Student: The target is a virion structural protein, with this sequence: MQIVIDFALSESRRQLDEILLGLKRDVEFELHDALTVHENRLSDEIGSGVDVAICDTGDMVNQLIERMFTRLRNILNYPHRFELVEGTDQITDLLSEAFDKVGESLAGLHQENLGETYVAVVINGQSSNVTDTVTWSDIVDQPIIDKITKLYREAEMKVLAICRRELLYLGEKYGKPVE

The starting minibinder is: MSKKMNKEEVILEGQIFYRFFLARNPELSRFRFSDLLEEFYDILEEAKNLPGDDSETNIKTVERLAKLFLKYKEKDGLIDFVEKWRERMIKRIR

Computed backbone of the complex, before any changes:
């Protein structure tokens, strides 16, 4: 017997959207904060009265966020079939795999270069701009990865609880033999 | 001797100042940061897509950015920081 859940029409959709929007915003904040911390570290290494800005990273952070959440977005926009007997395990596997993709996108950053970007160095009010190569591994270190991992695993637990509960409710309410 | 700033230079200087503003505005909450980020890049994208490269248009972009930064400041010490940047940019554009 199969149960179909269409998350676009689900009573839980608003609650799921709130959780996922909150997660996206928290991850976005952590990535941009990591950038600021890195800029401050570079400023401190150069010396007193120095400010450093790494430019053009906004598009890359946005593209990363979109990539991280593509699988989850797709799950919420399409109906899914679950077996009544194994449905709880099936929905767990579906959602856990989608959250694993969030982590894979993050881990993949160590293989990516930002390429040449504009690094502004301001010394005593005078600006000098250089083009330099910046890598995500310089910006997103293991402590940042661990923070972001905690964020999405906590969101995963909430999403799983909601979706499992909805599956069981629908199975109880509408469970009928299917040929 | 000096050149007037073109649109691409205005956008770059806006990005540079945005980074310095964030560094001096650490009290900004996560929710306000997300709103600032969205509004900032909306302004930059609109500026990139405007036809022409005249001084009046570029000054409008600087004014929009300054207004945005003042909206999201968490301390009054940032008012002078933003206003000095705005005045410097307008001078360079004209």
């Amino acid at each position: 017997m199969q149960i179909v859940i269409d998350f676009a029409l689900s009573e839980s959709r608003r609650q799921l959207d709130e959780i996922l929007l909150g997660l996206k915003r928290d991850v976005e904040f952590e990535l941009h904060d990591a950038l600021t911390v890195h800029e401050n570290r570079l400023s401190d290494e150069i010396g007193s009265g120095v400010d450093v800005a790494i430019c053009d990273t906004g598009d890359m952070v946005n593209q990363l966020i979109e990539r991280m959440f593509t699988r989850l977005r797709n799950i919420l926009n399409y109906p899914h079939r679950f077996e009544l007997v194994e449905g709880t395990d099936q929905i767990t596997d579906l959602l856990s795999e989608a959250f694993d993709k969030v982590g894979e996108s993050l881990a993949g950053l160590h293989q990516e270069n930002l390429g040449e970007t504009y690094v502004a160095v301001v010394i005593n009010g005078q600006s000098s701009n250089v083009t330099d190569t910046v890598t995500w591994s310089d910006i997103v270190d293991q402590p940042i990865i661990d923070k972001i991992t905690k964020l999405y695993r906590e969101a995963e637990m909430k999403v799983l609880a909601i979706c499992r509960r909805e599956l069981l409710y629908l199975g109880e309410k509408y469970g009928k033999p299917v040929e | 001797m000096s050149k007037k700033m073109n649109k691409e230079e205005v956008i770059l200087e806006g990005q540079i100042f945005y980074r310095f503003f964030l560094a001096r505005n650490p009290e900004l909450s996560r929710f306000r940061f997300s709103d600032l980020l969205e509004e900032f890049y909306d302004i930059l994208e609109e500026a990139k897509n405007l036809p022409g490269d005249d001084s009046e248009t570029n000054i409008k972009t600087v004014e929009r950015l300054a207004k945005l930064f003042l909206k999201y400041k968490e301390k009054d010490g940032l008012i002078d920081f933003v206003e000095k940047w705005r005045e410097r940019m307008i001078k360079r554009i004209r």

All structures and effects discussed here are computed predictions, plausible but not verified by measurement.

Explain what the binder substitution L12A does to binding.

Tutor: It is predicted to enhance binding greatly, so this design becomes the parent, the one that further substitutions build on. In the binder's first helix, L12 rests against target C55 and Y118, whereas alanine makes no lasting contact. Meanwhile, binder R19 gains hydrogen bonds to target H32, and binder Q15 switches its hydrogen bond from target D56 to D59. The smaller residue may let the helix settle differently in this setting.

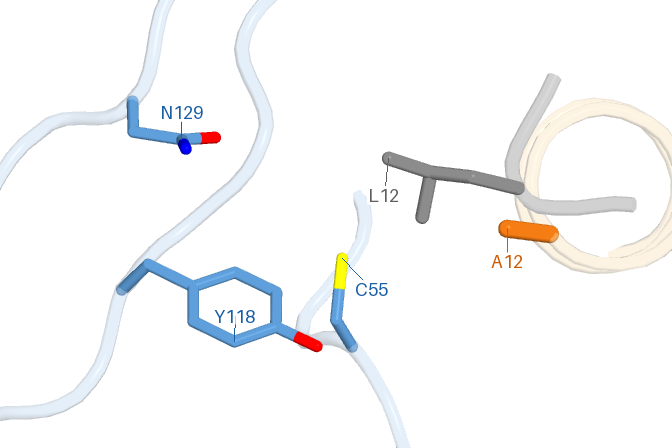
L12A beside target C55, Y118 and N129, with the old side chain gray, the new one orange and target residues blue. Only one of the repeated predictions is pictured each time, with dashes for its possible hydrogen bonds; the discussion ignores those that don't recur across predictions.

Student: Does combining A23D, D35V and L37N leave binding intact?

Tutor: No, predicted binding is severely impaired, and the parent stays. The variant has no reliable placement on the target. In the parent's second helix, D35 forms a salt bridge with target R25, which valine cannot do, and L37 lies against target E28 and H32. Binder A23 only grazes target T36 and N40, and aspartate there would bring negative charge near target E39. Any of these changes could be responsible.

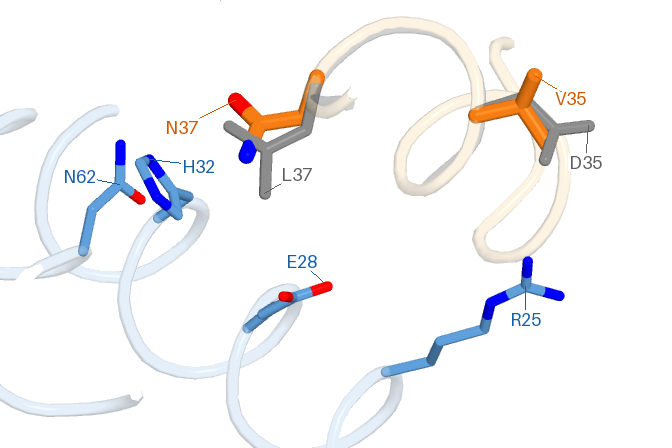
L37N and D35V laid onto the parent's pose, near target R25, E28, H32 and N62.

Student: Briefly, what about A12L, A23K and Y41R?

Tutor: They improve predicted binding, giving a new parent. Binder K23 reaches much farther than alanine, forming salt bridges with target E39 and D51 and a hydrogen bond to the V52 backbone. Binder R41 replaces tyrosine's hydrogen bond to target D59 with salt bridges to E28 and D59, while the restored binder L12 meets target Y118. Positive charges plausibly suit these acidic patches, though no single substitution can take the credit.

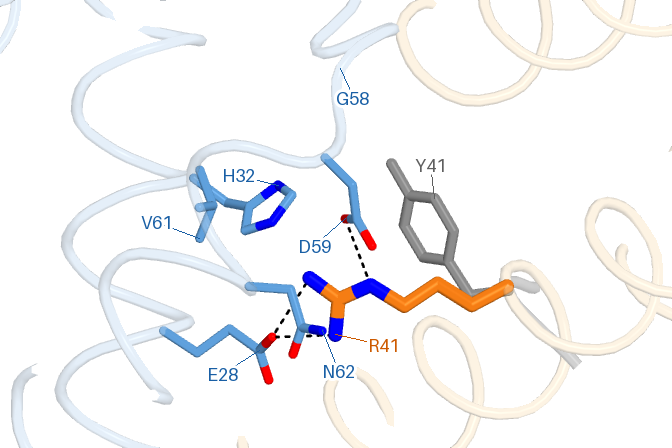
Y41R among target E28, H32, D59 and N62.

Student: If you tried E46D with S55A, what would you anticipate?

Tutor: A large decline in predicted binding, so neither is kept. Binder positions 46 and 55, in the second and third helices, have no persistent target contact before or after. Elsewhere, binder R41 loses its salt bridge to target D59 and binder I16 leaves target Y118, but the contacts do not really explain so large a drop.

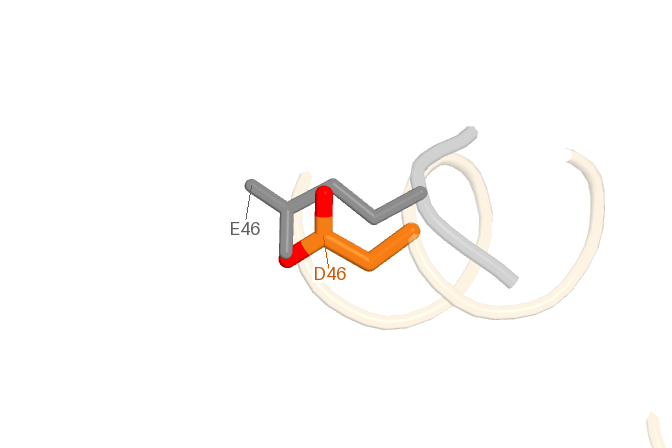
E46D, with no target residue close enough to be drawn.

Student: Is the design with F20W, R30V and F33T predicted to be the better binder?

Tutor: No, it is predicted to be far worse, with no convincing bound arrangement. The parent's F20 sits on target strand residues D51, V52, A53 and V122, where tryptophan may be too bulky. Binder R30 and F33 both cover target F29, and R30 also pairs with target E30. Valine and threonine would offer less surface and no charge, but their effects cannot be separated from the tryptophan's.

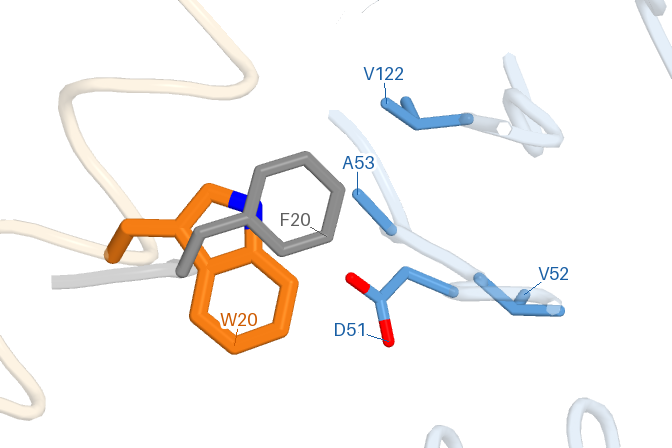
F20W beside target D51, V52, A53 and V122.

Student: I need a binder at least as good as the parent. Does L12V with K23R and R30K clear that bar?

Tutor: No, it is predicted to fall far short. Binder V12 still touches target Y118. However, binder R23 keeps the salt bridge to target E39 without the one to D51, and binder K30 stays against target F29 but no longer pairs with E30. Binder R41 also loses target D59. Lysine and arginine share a charge but differ in reach and shape, which may matter here.

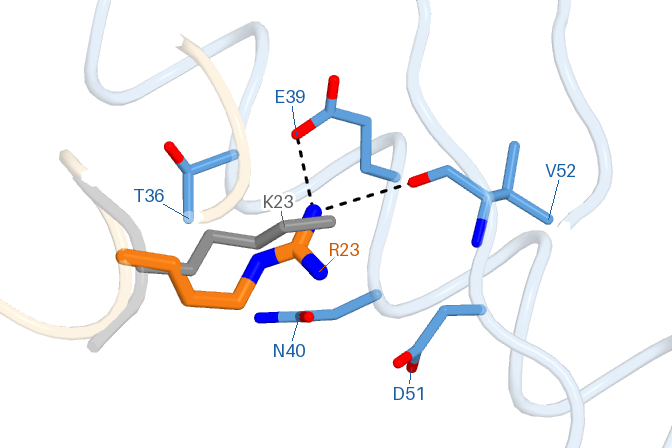
K23R near target T36, E39, D51 and V52.

Student: Explain what Y18F does to binding.

Tutor: It leaves predicted binding about unchanged, and the parent is retained. Y18, in the binder's first helix, only brushes target H32, and phenylalanine has no stable contact. The hydroxyl group appears to contribute little.

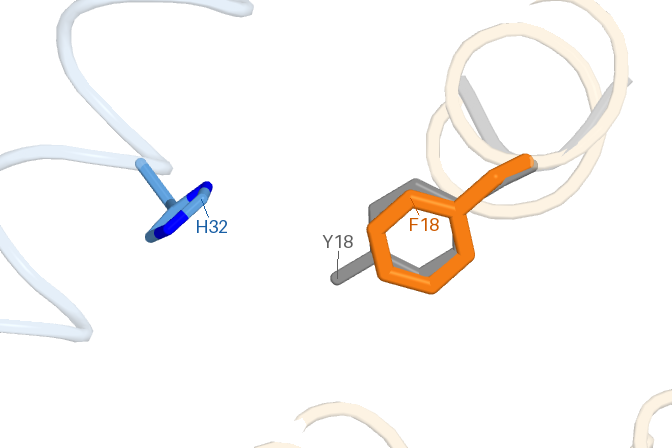
Y18F near target H32.

Student: Does E13K with F33S leave binding intact?

Tutor: No, modelled binding is much worse, and the binder's position becomes uncertain. The parent's F33 lies against target F29 and H32, an aromatic surface that a small, polar serine would cover poorly. Binder E13 has no regular partner in this parent, but its charge reversal could also contribute.

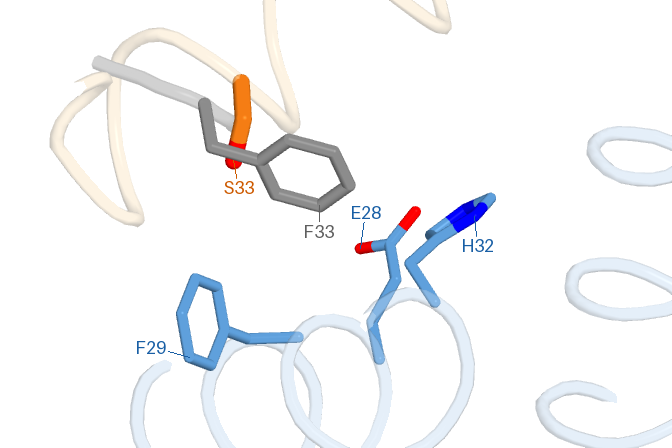
F33S beside target E28, F29 and H32.

Student: Briefly, K84E and binding?

Tutor: Essentially no predicted effect, so the parent stays. This position in the binder's fourth helix does not engage the target with either charge. The contact between binder I16 and target Y118 disappears without evident cost.

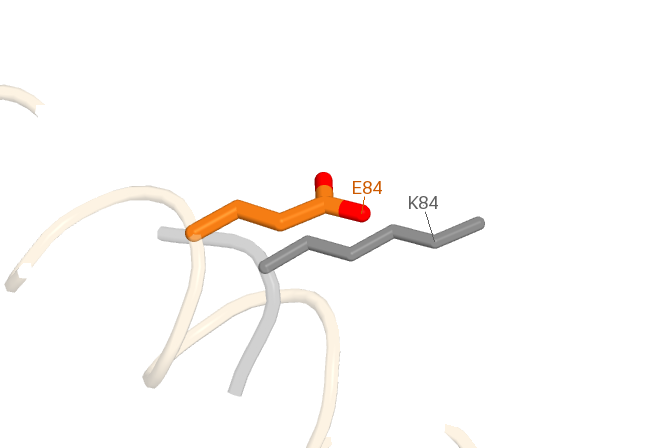
K84E, with no target residue near enough to show.

Student: What would you anticipate from R19L with F31I?

Tutor: A steep predicted decline, with no dependable bound structure. In the parent, R19 hydrogen-bonds to target T36, forms a salt bridge with E39 and lies against A53. Leucine could supply only the nonpolar part of that. Binder F31, which rests on target R25, changes too, so this design does not isolate the arginine.

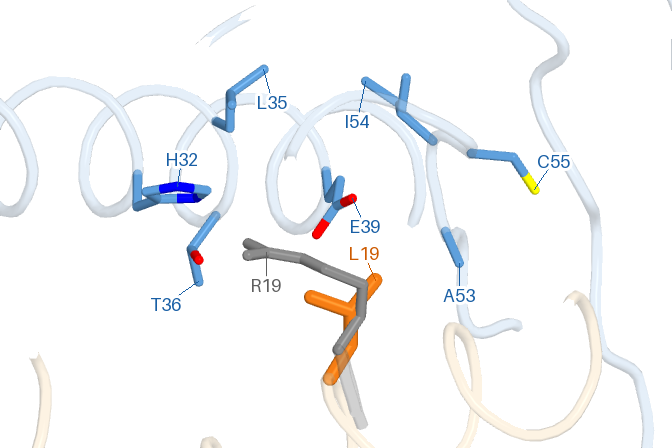
R19L among target H32, T36, E39 and A53.

Student: Is the design with I16L and R19Y predicted to bind better?

Tutor: No, it is predicted to be far worse, and it cannot be placed with confidence. The parent's I16 fits against target C55, Y118 and A120, where leucine's different branching may fit less well. Tyrosine at binder position 19 can form hydrogen bonds, but it lacks the positive charge that complements target E39.

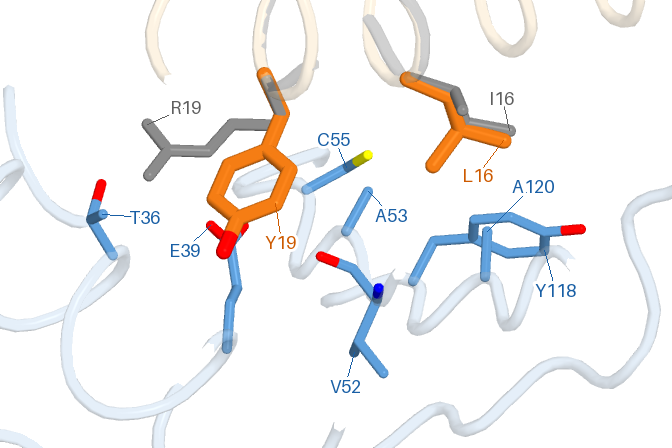
R19Y and I16L laid onto the parent's pose, near target T36, E39, C55, Y118 and A120.

Student: Does R19V with F20I at least match the parent?

Tutor: No, its computed binding falls far below. Binder V19 keeps contact with target A53 but loses the polar links to T36 and E39. Binder I20 reaches only target V122, where phenylalanine also covers D51, V52 and A53. A new salt bridge from binder K48 to target D59 apparently cannot compensate, and binder K23 loses its bridge to target D51.

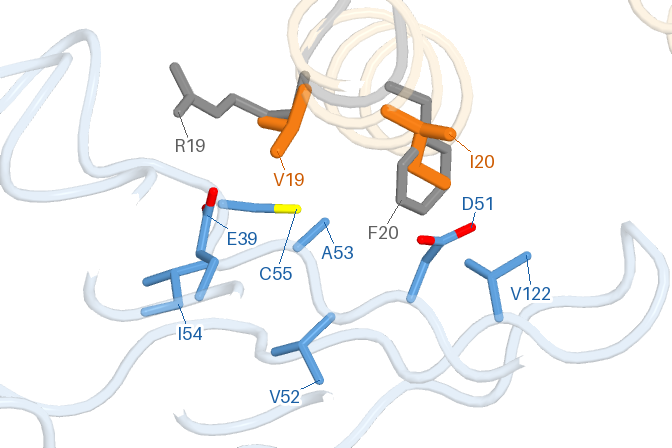
R19V and F20I beside target E39, D51, V52, A53 and V122.

Student: Explain what Q15P, F20T and R30M do together.

Tutor: They are predicted to impair binding heavily, leaving no trustworthy placement. The parent's Q15 touches target C55 from within the first helix, which proline could distort. Threonine at binder position 20 offers the target's strands less hydrophobic surface, and methionine at 30 cannot form a salt bridge with target E30. Each is a plausible cause.

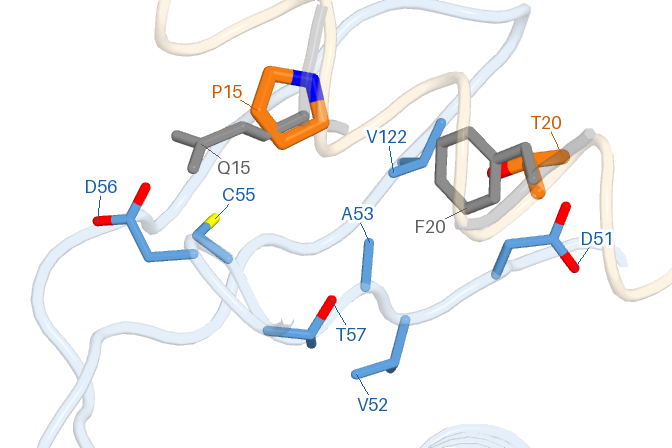
F20T and Q15P near target D51, A53, C55, D56 and V122.

Student: Does F20L with F31E leave binding intact?

Tutor: Yes, and predicted binding improves, so this becomes the parent. Binder L20 keeps target D51 and V122 while giving up V52 and A53, and binder E31 drops phenylalanine's contact with target R25. Binder E13 gains a hydrogen bond to target S127, while binder K23 loses its bridge to target D51. These mostly lost contacts do not readily explain the gain, but position 20 evidently need not be aromatic.

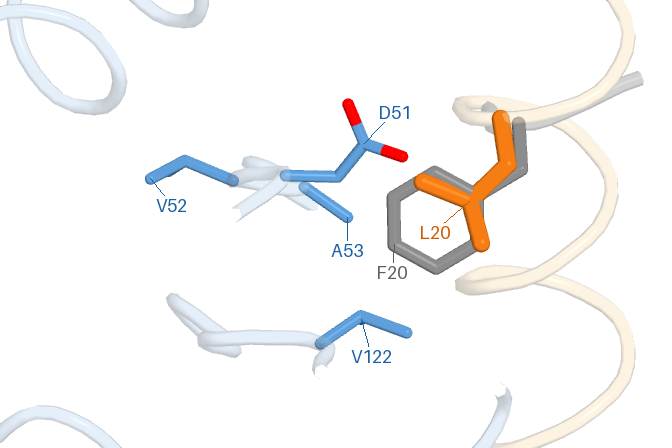
F20L beside target D51, V52, A53 and V122.

Student: Briefly, what about Q15F, R30I and R41K?

Tutor: No real change in predicted binding, so they are not carried forward. Binder F15 extends the contact with target C55 to D56 and T57. Binder I30 loses the salt bridges to target D26 and E30 but lies against R25 and F29. Binder K41 keeps target D59, losing E28 and N62. Added nonpolar contact may offset the lost charge pairs.

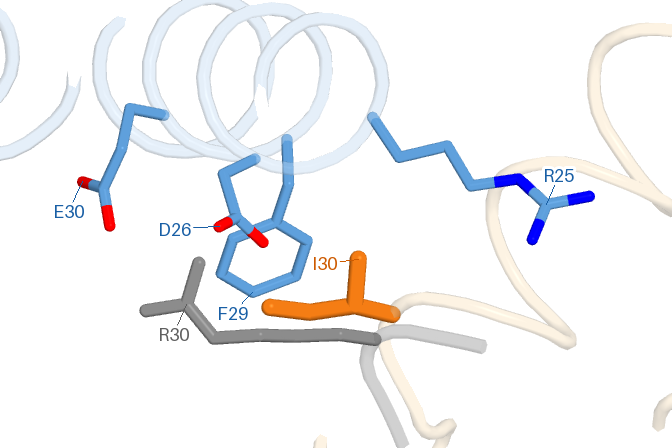
R30I among target R25, D26, F29 and E30.

Student: What outcome would you anticipate for Q15H, F33I and L37H?

Tutor: Essentially the same predicted binding, and the parent stands. Binder H15 touches target T57 as well as C55, and binder H37 preserves leucine's contacts with target E28 and H32. Binder I33 only skims target F29, while binder S34 gains a hydrogen bond to target E28. The ring at binder position 33 thus seems dispensable, at least in this combination.

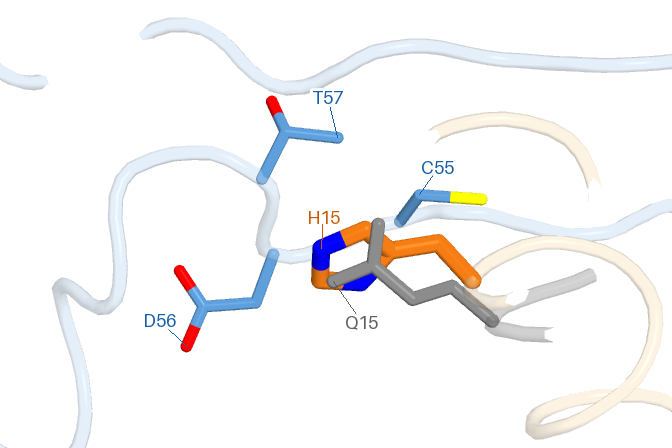
Q15H beside target C55, D56 and T57.

Student: Is the R19A design predicted to be the better binder?

Tutor: No, it is predicted to be far worse. In this parent, R19 hydrogen-bonds to target H32 and T36, pairs with E39, and runs alongside L35, A53 and I54. Alanine retains only the A53 contact, and binder K23 also loses its salt bridge to target E39. Because this substitution stands alone, it gives the clearest evidence for arginine, whose length and charged tip probably let it span the target's helix and strand.

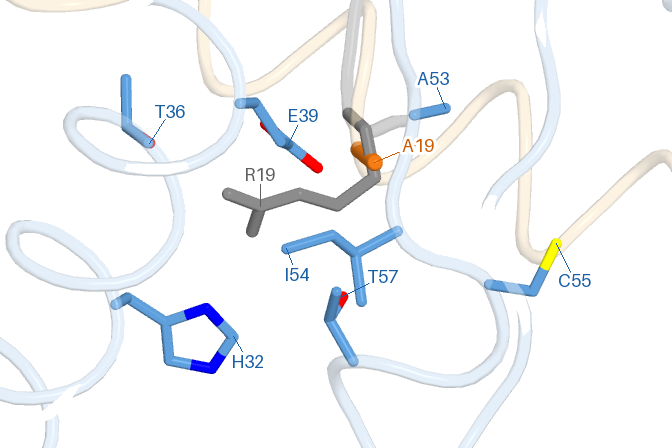
R19A among target H32, T36, E39, A53 and I54.

Student: I still need to match the parent. Does I16F with K23V and S34Y clear that bar?

Tutor: No, it is expected to miss by a wide margin. Binder V23 makes only glancing contact, losing lysine's salt bridge to target E39 and hydrogen bond to the V52 backbone. Binder F16 keeps target C55, Y118 and A120, but its bulk may disturb binder L12 and E13, which lose their contacts. Binder Y34 adds hydrogen bonds to target R25 and D26, yet these do not rescue the design.

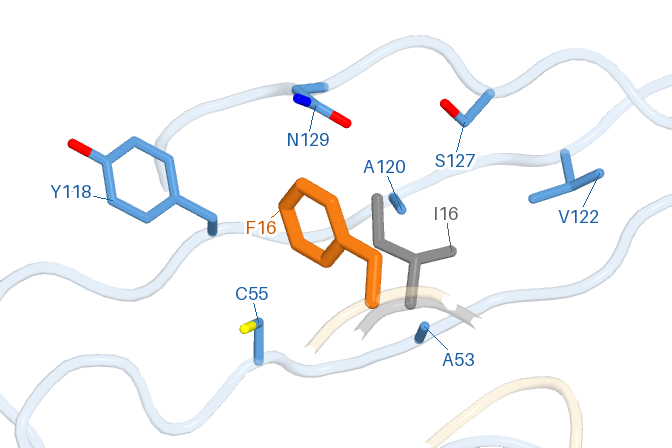
I16F near target C55, Y118, A120, S127 and N129.

Student: Which design is best overall?

Tutor: The one that adds F20L and F31E to the earlier A23K and Y41R, with leucine back at position 12. It is predicted to bind far better than the start, and its interface is modelled with confidence. Its sequence is: MSKKMNKEEVILEGQIFYRLFLKRNPELSRERFSDLLEEFRDILEEAKNLPGDDSETNIKTVERLAKLFLKYKEKDGLIDFVEKWRERMIKRIR

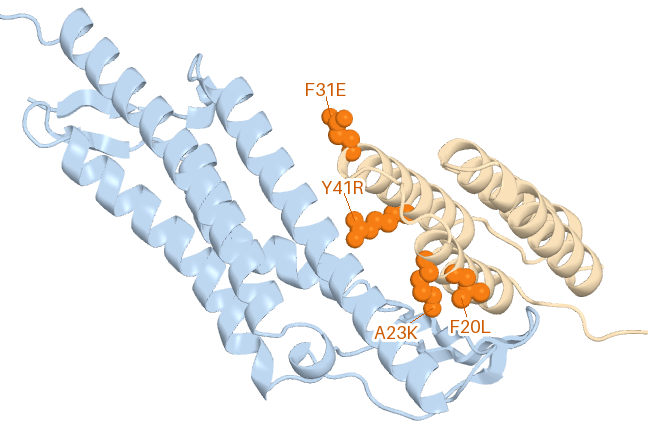
The whole final complex, with the target pale blue, the binder pale orange and side chains that differ from the start as orange spheres.

Student: What does this target want from a binder?

Tutor: The predictions favor long, positively charged side chains for its acidic residues, beside moderately sized hydrophobic ones for its strands. Binder R19 has the strongest support, reaching target H32, T36 and E39, and every design replacing it fares far worse. Binder K23 near target E39 and binder R41 between target E28 and D59 are also favored, though their evidence comes from combined substitutions.

Against the strands, the predictions favor binder I16 on target C55, Y118 and A120, and binder L20 on target D51 and V122. From the second helix, binder R30, F33 and L37 cover the target helix around F29 and H32. These positions, like binder position 15, accept some other sizable side chains in combination, and Y18F and K84E are neutral.

The predictions argue against losing R19, and they disfavor combinations that put a short or acidic residue at binder position 23, a small polar one at 20 or 33, extra bulk at 16 or 20, or proline in the first helix. Even conservative substitutions, including those away from the interface, can carry a large predicted cost.